# Nanobody variants against a Moraceae TF-B3 domain

The target was a TF-B3 domain-containing protein from Moraceae, possibly a single domain of it. The site lay mostly on strands and partly on loops, mixing charged side chains with nonpolar ones.

Target sequence: MAVMIFQKSLKKTDVASRLSFPSKSIKNLPGFEGRNVVHLRVMDKRGSPWRFSCYIRKKGGFRKPVLSGDWHRFVVSKGLSIGDEVRLFKEIDQATGALLHYRVEVTKFNQMRLFGVSIEHAPTIVRM

Starting nanobody: ELQLVESGGGLVQAGGSLTVSCAASGFTFSDYLSHWSRQAPGKERELVATISSGGNTFYADTVKGRFTISRDNAKNTLYLQMNSLKPEDTAMYYCARFSMDPSNEDYWGQGTQVTVSG

Structure prediction before any mutation:
Amino acid sequence: MAVMIFQKSLKKTDVASRLSFPSKSIKNLPGFEGRNVVHLRVMDKRGSPWRFSCYIRKKGGFRKPVLSGDWHRFVVSKGLSIGDEVRLFKEIDQATGALLHYRVEVTKFNQMRLFGVSIEHAPTIVRM
Amino acid sequence: ELQLVESGGGLVQAGGSLTVSCAASGFTFSDYLSHWSRQAPGKERELVATISSGGNTFYADTVKGRFTISRDNAKNTLYLQMNSLKPEDTAMYYCARFSMDPSNEDYWGQGTQVTVSG
Repeated sequence: MAVMIFQKSLKKTDVASRLSFPSKSIKNLPGFEGRNVVHLRVMDKRGSPWRFSCYIRKKGGFRKPVLSGDWHRFVVSKGLSIGDEVRLFKEIDQATGALLHYRVEVTKFNQMRLFGVSIEHAPTIVRM
Repeated sequence: ELQLVESGGGLVQAGGSLTVSCAASGFTFSDYLSHWSRQAPGKERELVATISSGGNTFYADTVKGRFTISRDNAKNTLYLQMNSLKPEDTAMYYCARFSMDPSNEDYWGQGTQVTVSG
């Protein structure tokens, strides 16, 4: 059973450095247990492993969670750009509730096609 | 020396069944997350199924209900039982040990070819 941790369209800073982690998604992570970081073992759709580390920073009296660790290496490896989408899931065994692993999926912006219609196919009429 | 050796691939009719296996040496499967992945000609490799050290399983949507991953700890062998096979299941099937260390401790077998005619 897939439980979504977060879904995000990447912004400039997400691609350049650390992912700005959605604050309301912190509840979907393992407990921090008094630490300021949790580490996630994440598998992509090709079976390749990634280690994402979520740090909770405080600035100006409020939390600023970020995803780091392998995050930038993941961005480079997948060729991610501004506007690309990342979805992180945890897979739960339905019978026991046990965590199996985490999964990450990406969708490239150029793969988010307009509803199947190409506008670039305007006919060209050559006249003498 | 760590080795993963797949076997059991072959030609099978659509609707048929086939089991592929992966024998491990140099490490104990039950200590790791392990998986089957596959790559069809001209396509990206895709994860098919995982089994955790505790025996919990995950399946890709494309194979749910048709494929079963299992592990025989006494034989140190990983299995993928494939039922109701379709031509689109045709691929090279790889077993692998999932590494938690980014310092390159992933191990992959050489693959075994499964061809579904029909």

All structures were computer models, and effects on binding were predicted from them rather than measured. Numbering runs sequentially along each chain, not by an antibody scheme. Every change was made in the binder, and each candidate was built on and compared with the incumbent, the best design so far.

## F98V+S99L

F98V+S99L gave a large predicted loss. In CDR3, binder F98 had rested against target R41, M43 and P49, while binder S99 had no lasting contact. The candidate could not be placed reliably. Valine may have been too short to replace the ring, although the two changes were not separated.

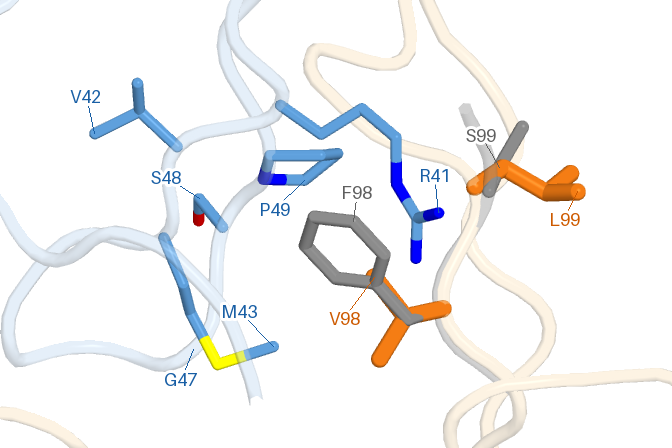
F98V+S99L overlaid on the earlier pose near target R41, M43 and P49, with old side chains gray, new ones orange and target residues blue. In every panel, a dashed line is a polar contact in that particular model; a bond that most other predictions lack is treated as absent in the text.

## S34M+F58R

With S34M+F58R, predicted binding was much weaker. Binder S34 had made no consistent contact, whereas F58 in CDR2 had lain against target E91, H101 and R103. No dependable pose emerged, and losing that aromatic face seemed the likelier cause.

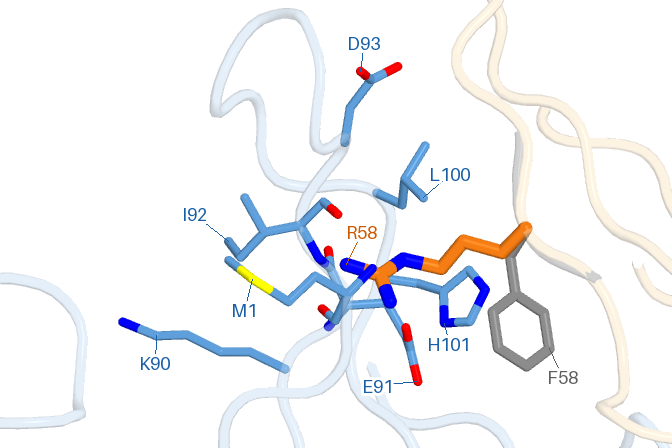
F58R overlaid on the earlier pose near target E91, L100 and H101.

## S52K+N56H+S99R

S52K+N56H+S99R underperformed badly in silico. In CDR2, S52 had grazed target L100 and N56 had met target D93 and L100; binder S99 had no regular partner. Three larger side chains may have crowded the interface, but the pose was too uncertain to tell.

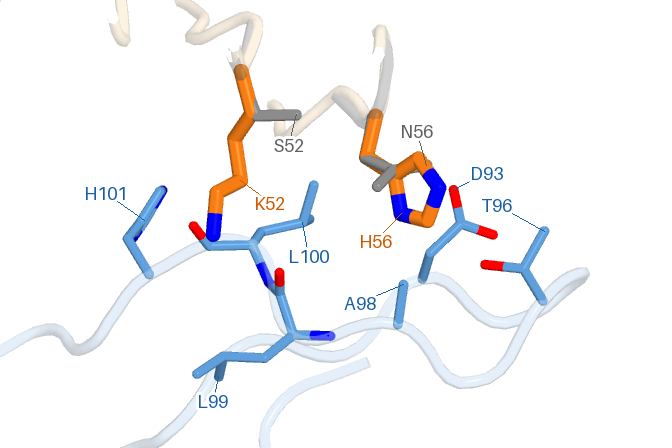
N56H+S52K overlaid on the earlier pose near target D93 and L100.

## N56S

N56S produced a predicted gain and became the incumbent. Serine kept the asparagine's packing against target D93 and L100 and added a hydrogen bond to that aspartate. The shorter side chain probably put its hydroxyl at a suitable distance from the acid.

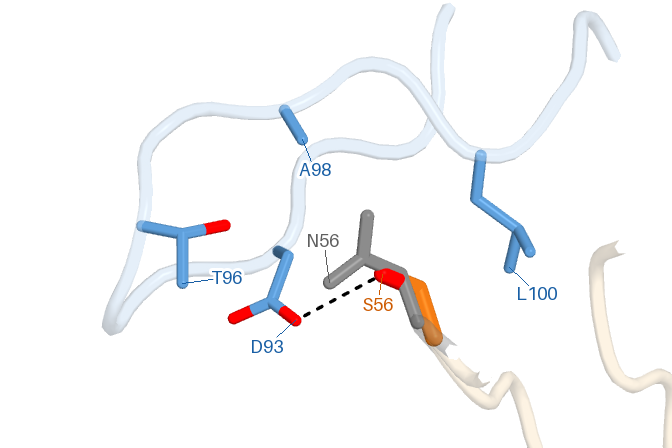
N56S beside target D93 and L100.

## F58R+F98L+D101W

A large predicted loss followed F58R+F98L+D101W. Binder F58 had covered target E91, L100, H101 and R103, and binder F98 target R41, M43 and P49, while binder D101 only brushed target R41. Removing both rings plausibly explained the lack of a credible pose, though the bulky tryptophan could have contributed.

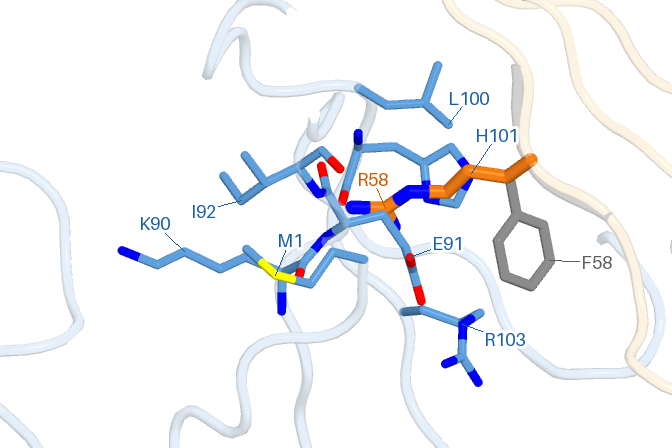
F58R overlaid on the earlier pose near target E91, H101 and R103.

## T50Y+F98M

Predicted binding was far weaker for T50Y+F98M. In CDR2, T50 had touched target M43 and H101, hydrogen-bonding to the histidine. Tyrosine may have been too large there, while methionine removed the binder's ring from the same target M43. The complex was too uncertain to distinguish these explanations.

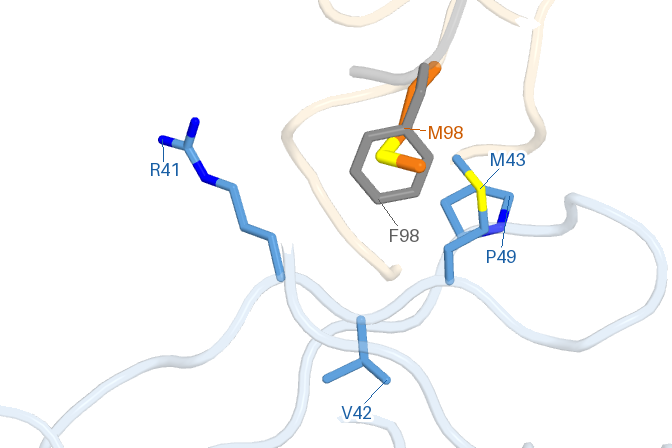
F98M overlaid on the earlier pose near target R41, M43 and P49.

## S34M+N104G

S34M+N104G outperformed the incumbent in silico, and both changes were kept. Neither position had engaged the target consistently, and afterwards binder G104 merely skimmed target R41. Elsewhere, binder L33, M100 and P102 gained packing against target L100, H101 and H39, respectively, while binder S56 lost its contact with target L100. Glycine's flexibility or methionine's packing within the nanobody may have resettled the loops; their own contacts did not explain the result.

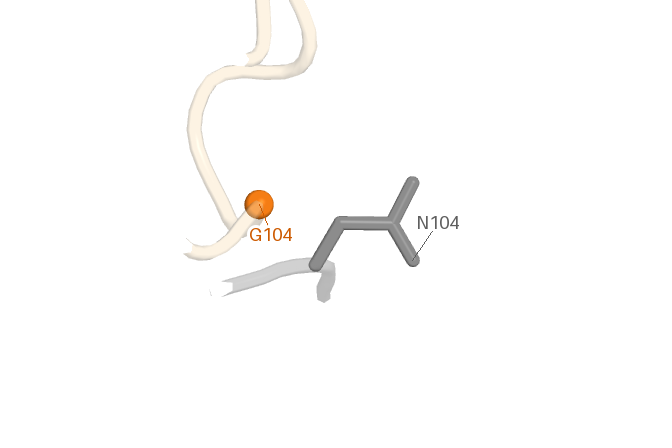
N104G with the old binder overlaid on the new pose and no target residue near enough to draw.

## D31S+M100L+S103N

D31S+M100L+S103N made predicted binding stronger, and all three were carried forward. Binder M100 had touched target L99 and H101, and the leucine retained only the histidine contact. Binder N103 came lightly against target R51, to which binder P102 gained a backbone hydrogen bond. Position 31 in CDR1 remained uninvolved. A better-seated CDR3 was a reasonable inference, but no single change could take the credit.

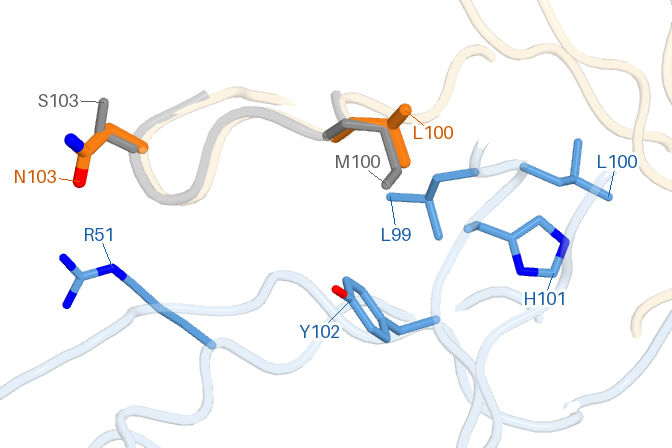
M100L+S103N beside target R51, L99 and H101.

## F58R

F58R alone caused a large predicted loss. With the ring gone from target E91, H101 and R103, the nanobody had no convincing placement. Arginine might have paired with the glutamate, but it also brought positive charge toward target R103. This change could by itself have accounted for the earlier losses that included it.

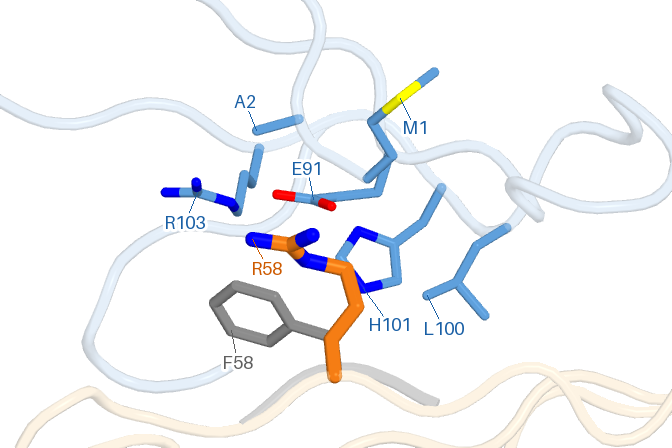
F58R overlaid on the earlier pose beside target E91, H101 and R103.

## F58D

F58D also underperformed by a wide margin in silico. Aspartate could in principle have paired with target R103, yet no reliable pose formed. With both charges disfavored, the patch at target E91, H101 and R103 appeared to need the ring's broad, uncharged surface.

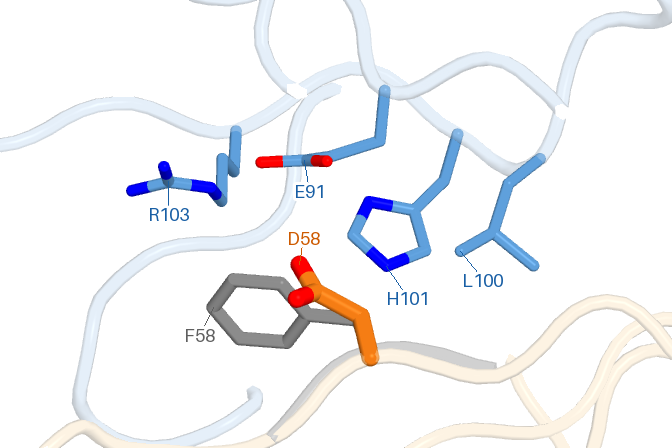
F58D overlaid on the earlier pose beside target E91, H101 and R103.

## S99T+D101S

S99T+D101S left predicted binding much weaker. In the incumbent, binder S99 made a backbone hydrogen bond to target R41, which binder D101 just reached. The candidate's pose was unresolved. Threonine's branching or the lost negative charge may have disturbed CDR3 around that arginine.

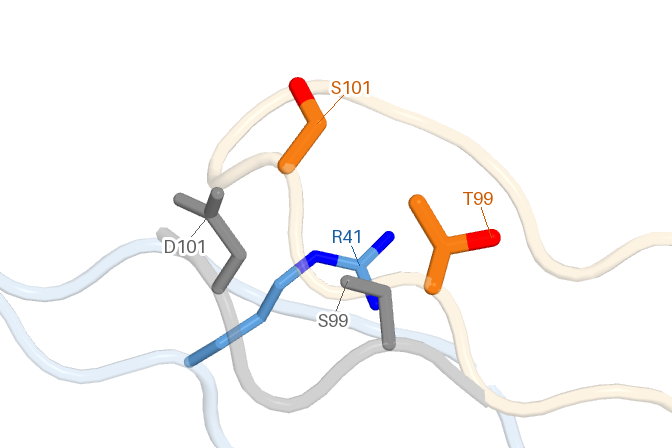
S99T+D101S overlaid on the earlier pose near target R41.

## S31N+G55R

Predicted binding was essentially unchanged by S31N+G55R, so the incumbent stayed. Neither the CDR1 nor the CDR2 position held a persistent target contact before or after, which probably explained why even arginine was tolerated.

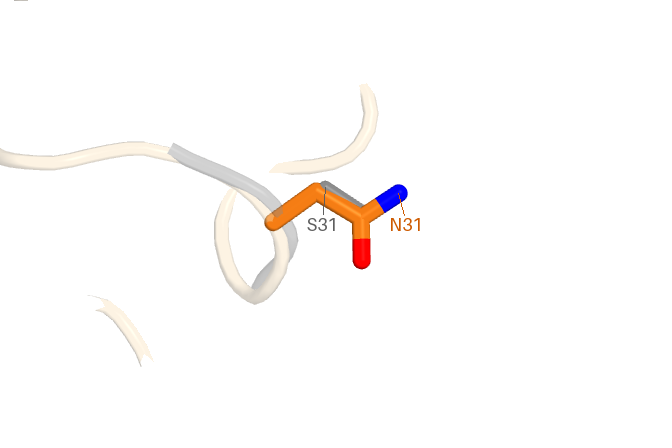
S31N, with no target residue near enough to draw.

## T50S+F98M+N103E

T50S+F98M+N103E brought a large predicted loss. Serine removed a methyl group beside target M43 and H101, methionine replaced the ring over target R41, M43 and P49, and glutamate replaced a residue that had grazed target R51. Reduced packing around target M43 was a plausible cause, though no trustworthy pose showed it.

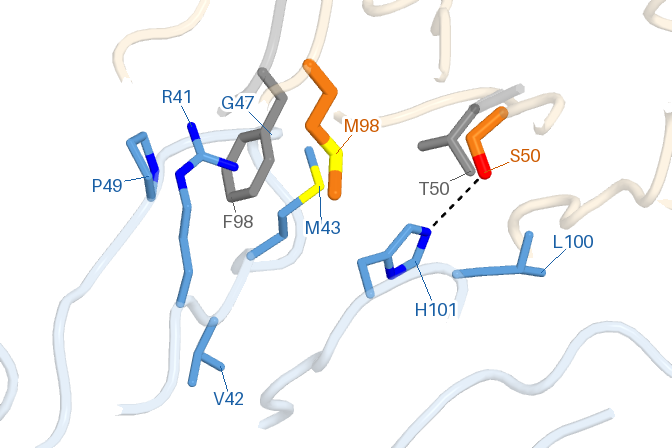
F98M+T50S beside target R41, M43, P49 and H101.

## F98M+D106T

F98M+D106T substantially underperformed in silico. Binder M98 still reached target R41 and M43 but missed target P49. The salt bridge from binder D106 to target R41 became a hydrogen bond from neutral threonine. At target R51, binder P102 traded its backbone hydrogen bond for packing, and binder N103 added a hydrogen bond. These additions apparently did not offset losing the ring and charge together.

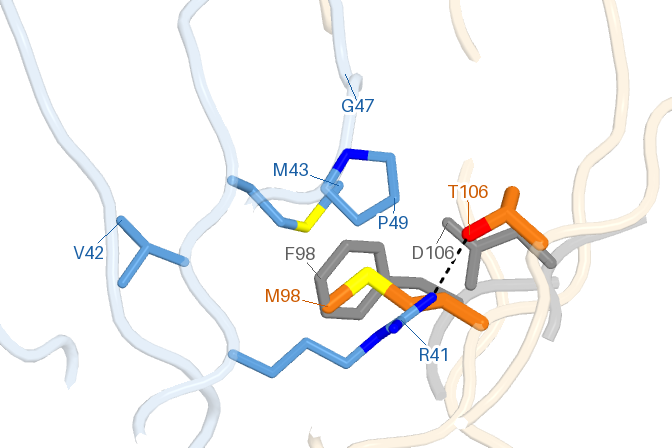
F98M+D106T beside target R41, M43 and P49.

## I51L+F58L+D106L

For I51L+F58L+D106L, predicted binding was far weaker. Binder I51 had only a marginal contact with target L100, but the other changes removed the ring against target E91, H101 and R103 and the salt bridge to target R41. Leucine supplied neither a flat face nor a charge, and either deficit might have explained the uncertain placement.

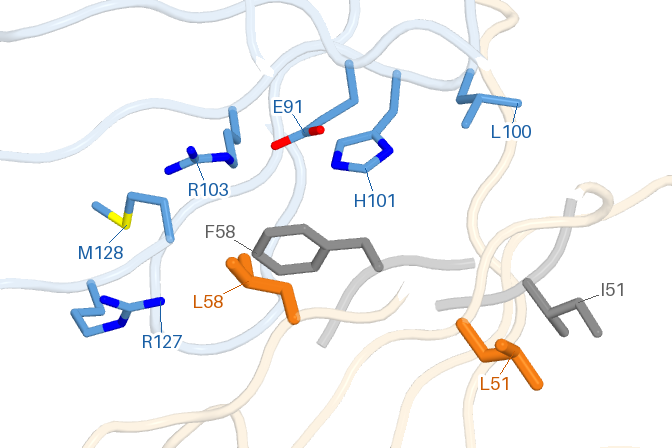
F58L+I51L overlaid on the earlier pose near target E91, L100, H101 and R103.

## S52N+S56R+F98W

S52N+S56R+F98W resulted in a large predicted loss. Binder N52 leaned on target L100, binder R56 replaced the hydrogen bond to target D93 with a salt bridge, and binder W98 added target V42 and S48 to the old ring's contacts. Binder N103 also gained a hydrogen bond to target R51. However, binder H35 lost its contact with target M43, and binder G104 its backbone hydrogen bond to target R41. The contacts did not readily explain so large a loss; the added bulk may have unseated neighboring residues.

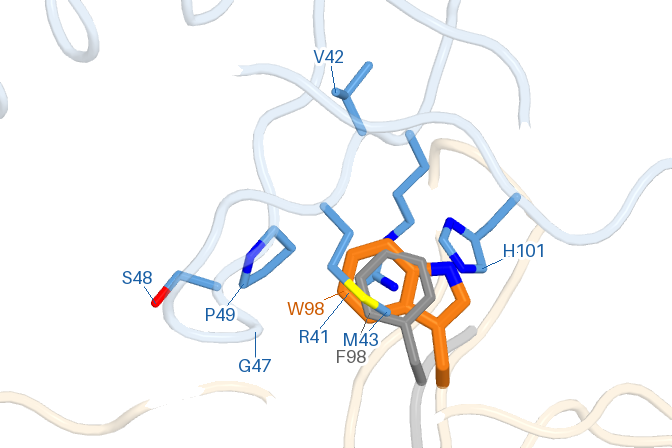
F98W beside target R41, V42, M43, S48 and P49.

## D31S+S34M+N56S+M100L+S103N+N104G

The best design carried D31S+S34M+N56S+M100L+S103N+N104G. Its predicted binding was far stronger than the starting nanobody's, and its interface was modelled with confidence.

Final nanobody: ELQLVESGGGLVQAGGSLTVSCAASGFTFSSYLMHWSRQAPGKERELVATISSGGSTFYADTVKGRFTISRDNAKNTLYLQMNSLKPEDTAMYYCARFSLDPNGEDYWGQGTQVTVSG

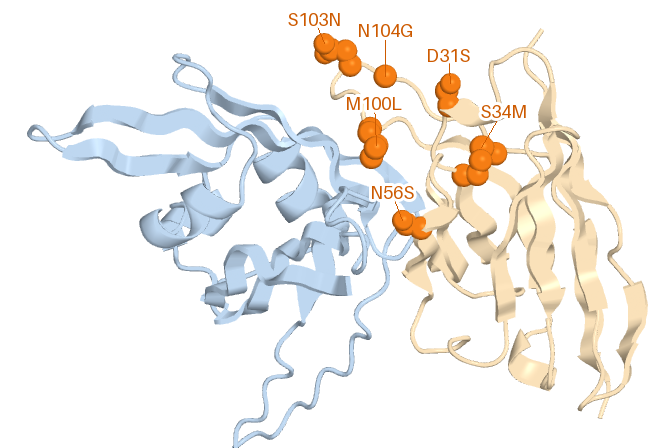
The whole final complex, with the target pale blue, the binder pale orange and side chains differing from the start as orange spheres.

## What this target wanted from a binder

The predictions favored two binder phenylalanines: F58 against target E91, H101 and R103, and F98 against target R41, M43 and P49. The case for F58 was more direct, since F98 was only ever changed alongside other residues.

Around them, the favored design had small hydroxyl side chains, with binder S56 bonding to target D93 and binder T50 to target H101. Binder L33 and L100 added nonpolar packing on that histidine. Target R41 took an acidic partner, binder D106, and backbone hydrogen bonds from binder S99 and G104, while binder P102 met target H39 and R51. Framework R45 and L47, never varied, hydrogen-bonded to the target stretch from K45 to S48.

The predictions argued against either charge at binder position 58. Less directly, they disfavored replacing binder F98, resizing T50, neutralizing D106 or altering S99 and its surroundings. Larger side chains with additional contacts did not ensure stronger predicted binding.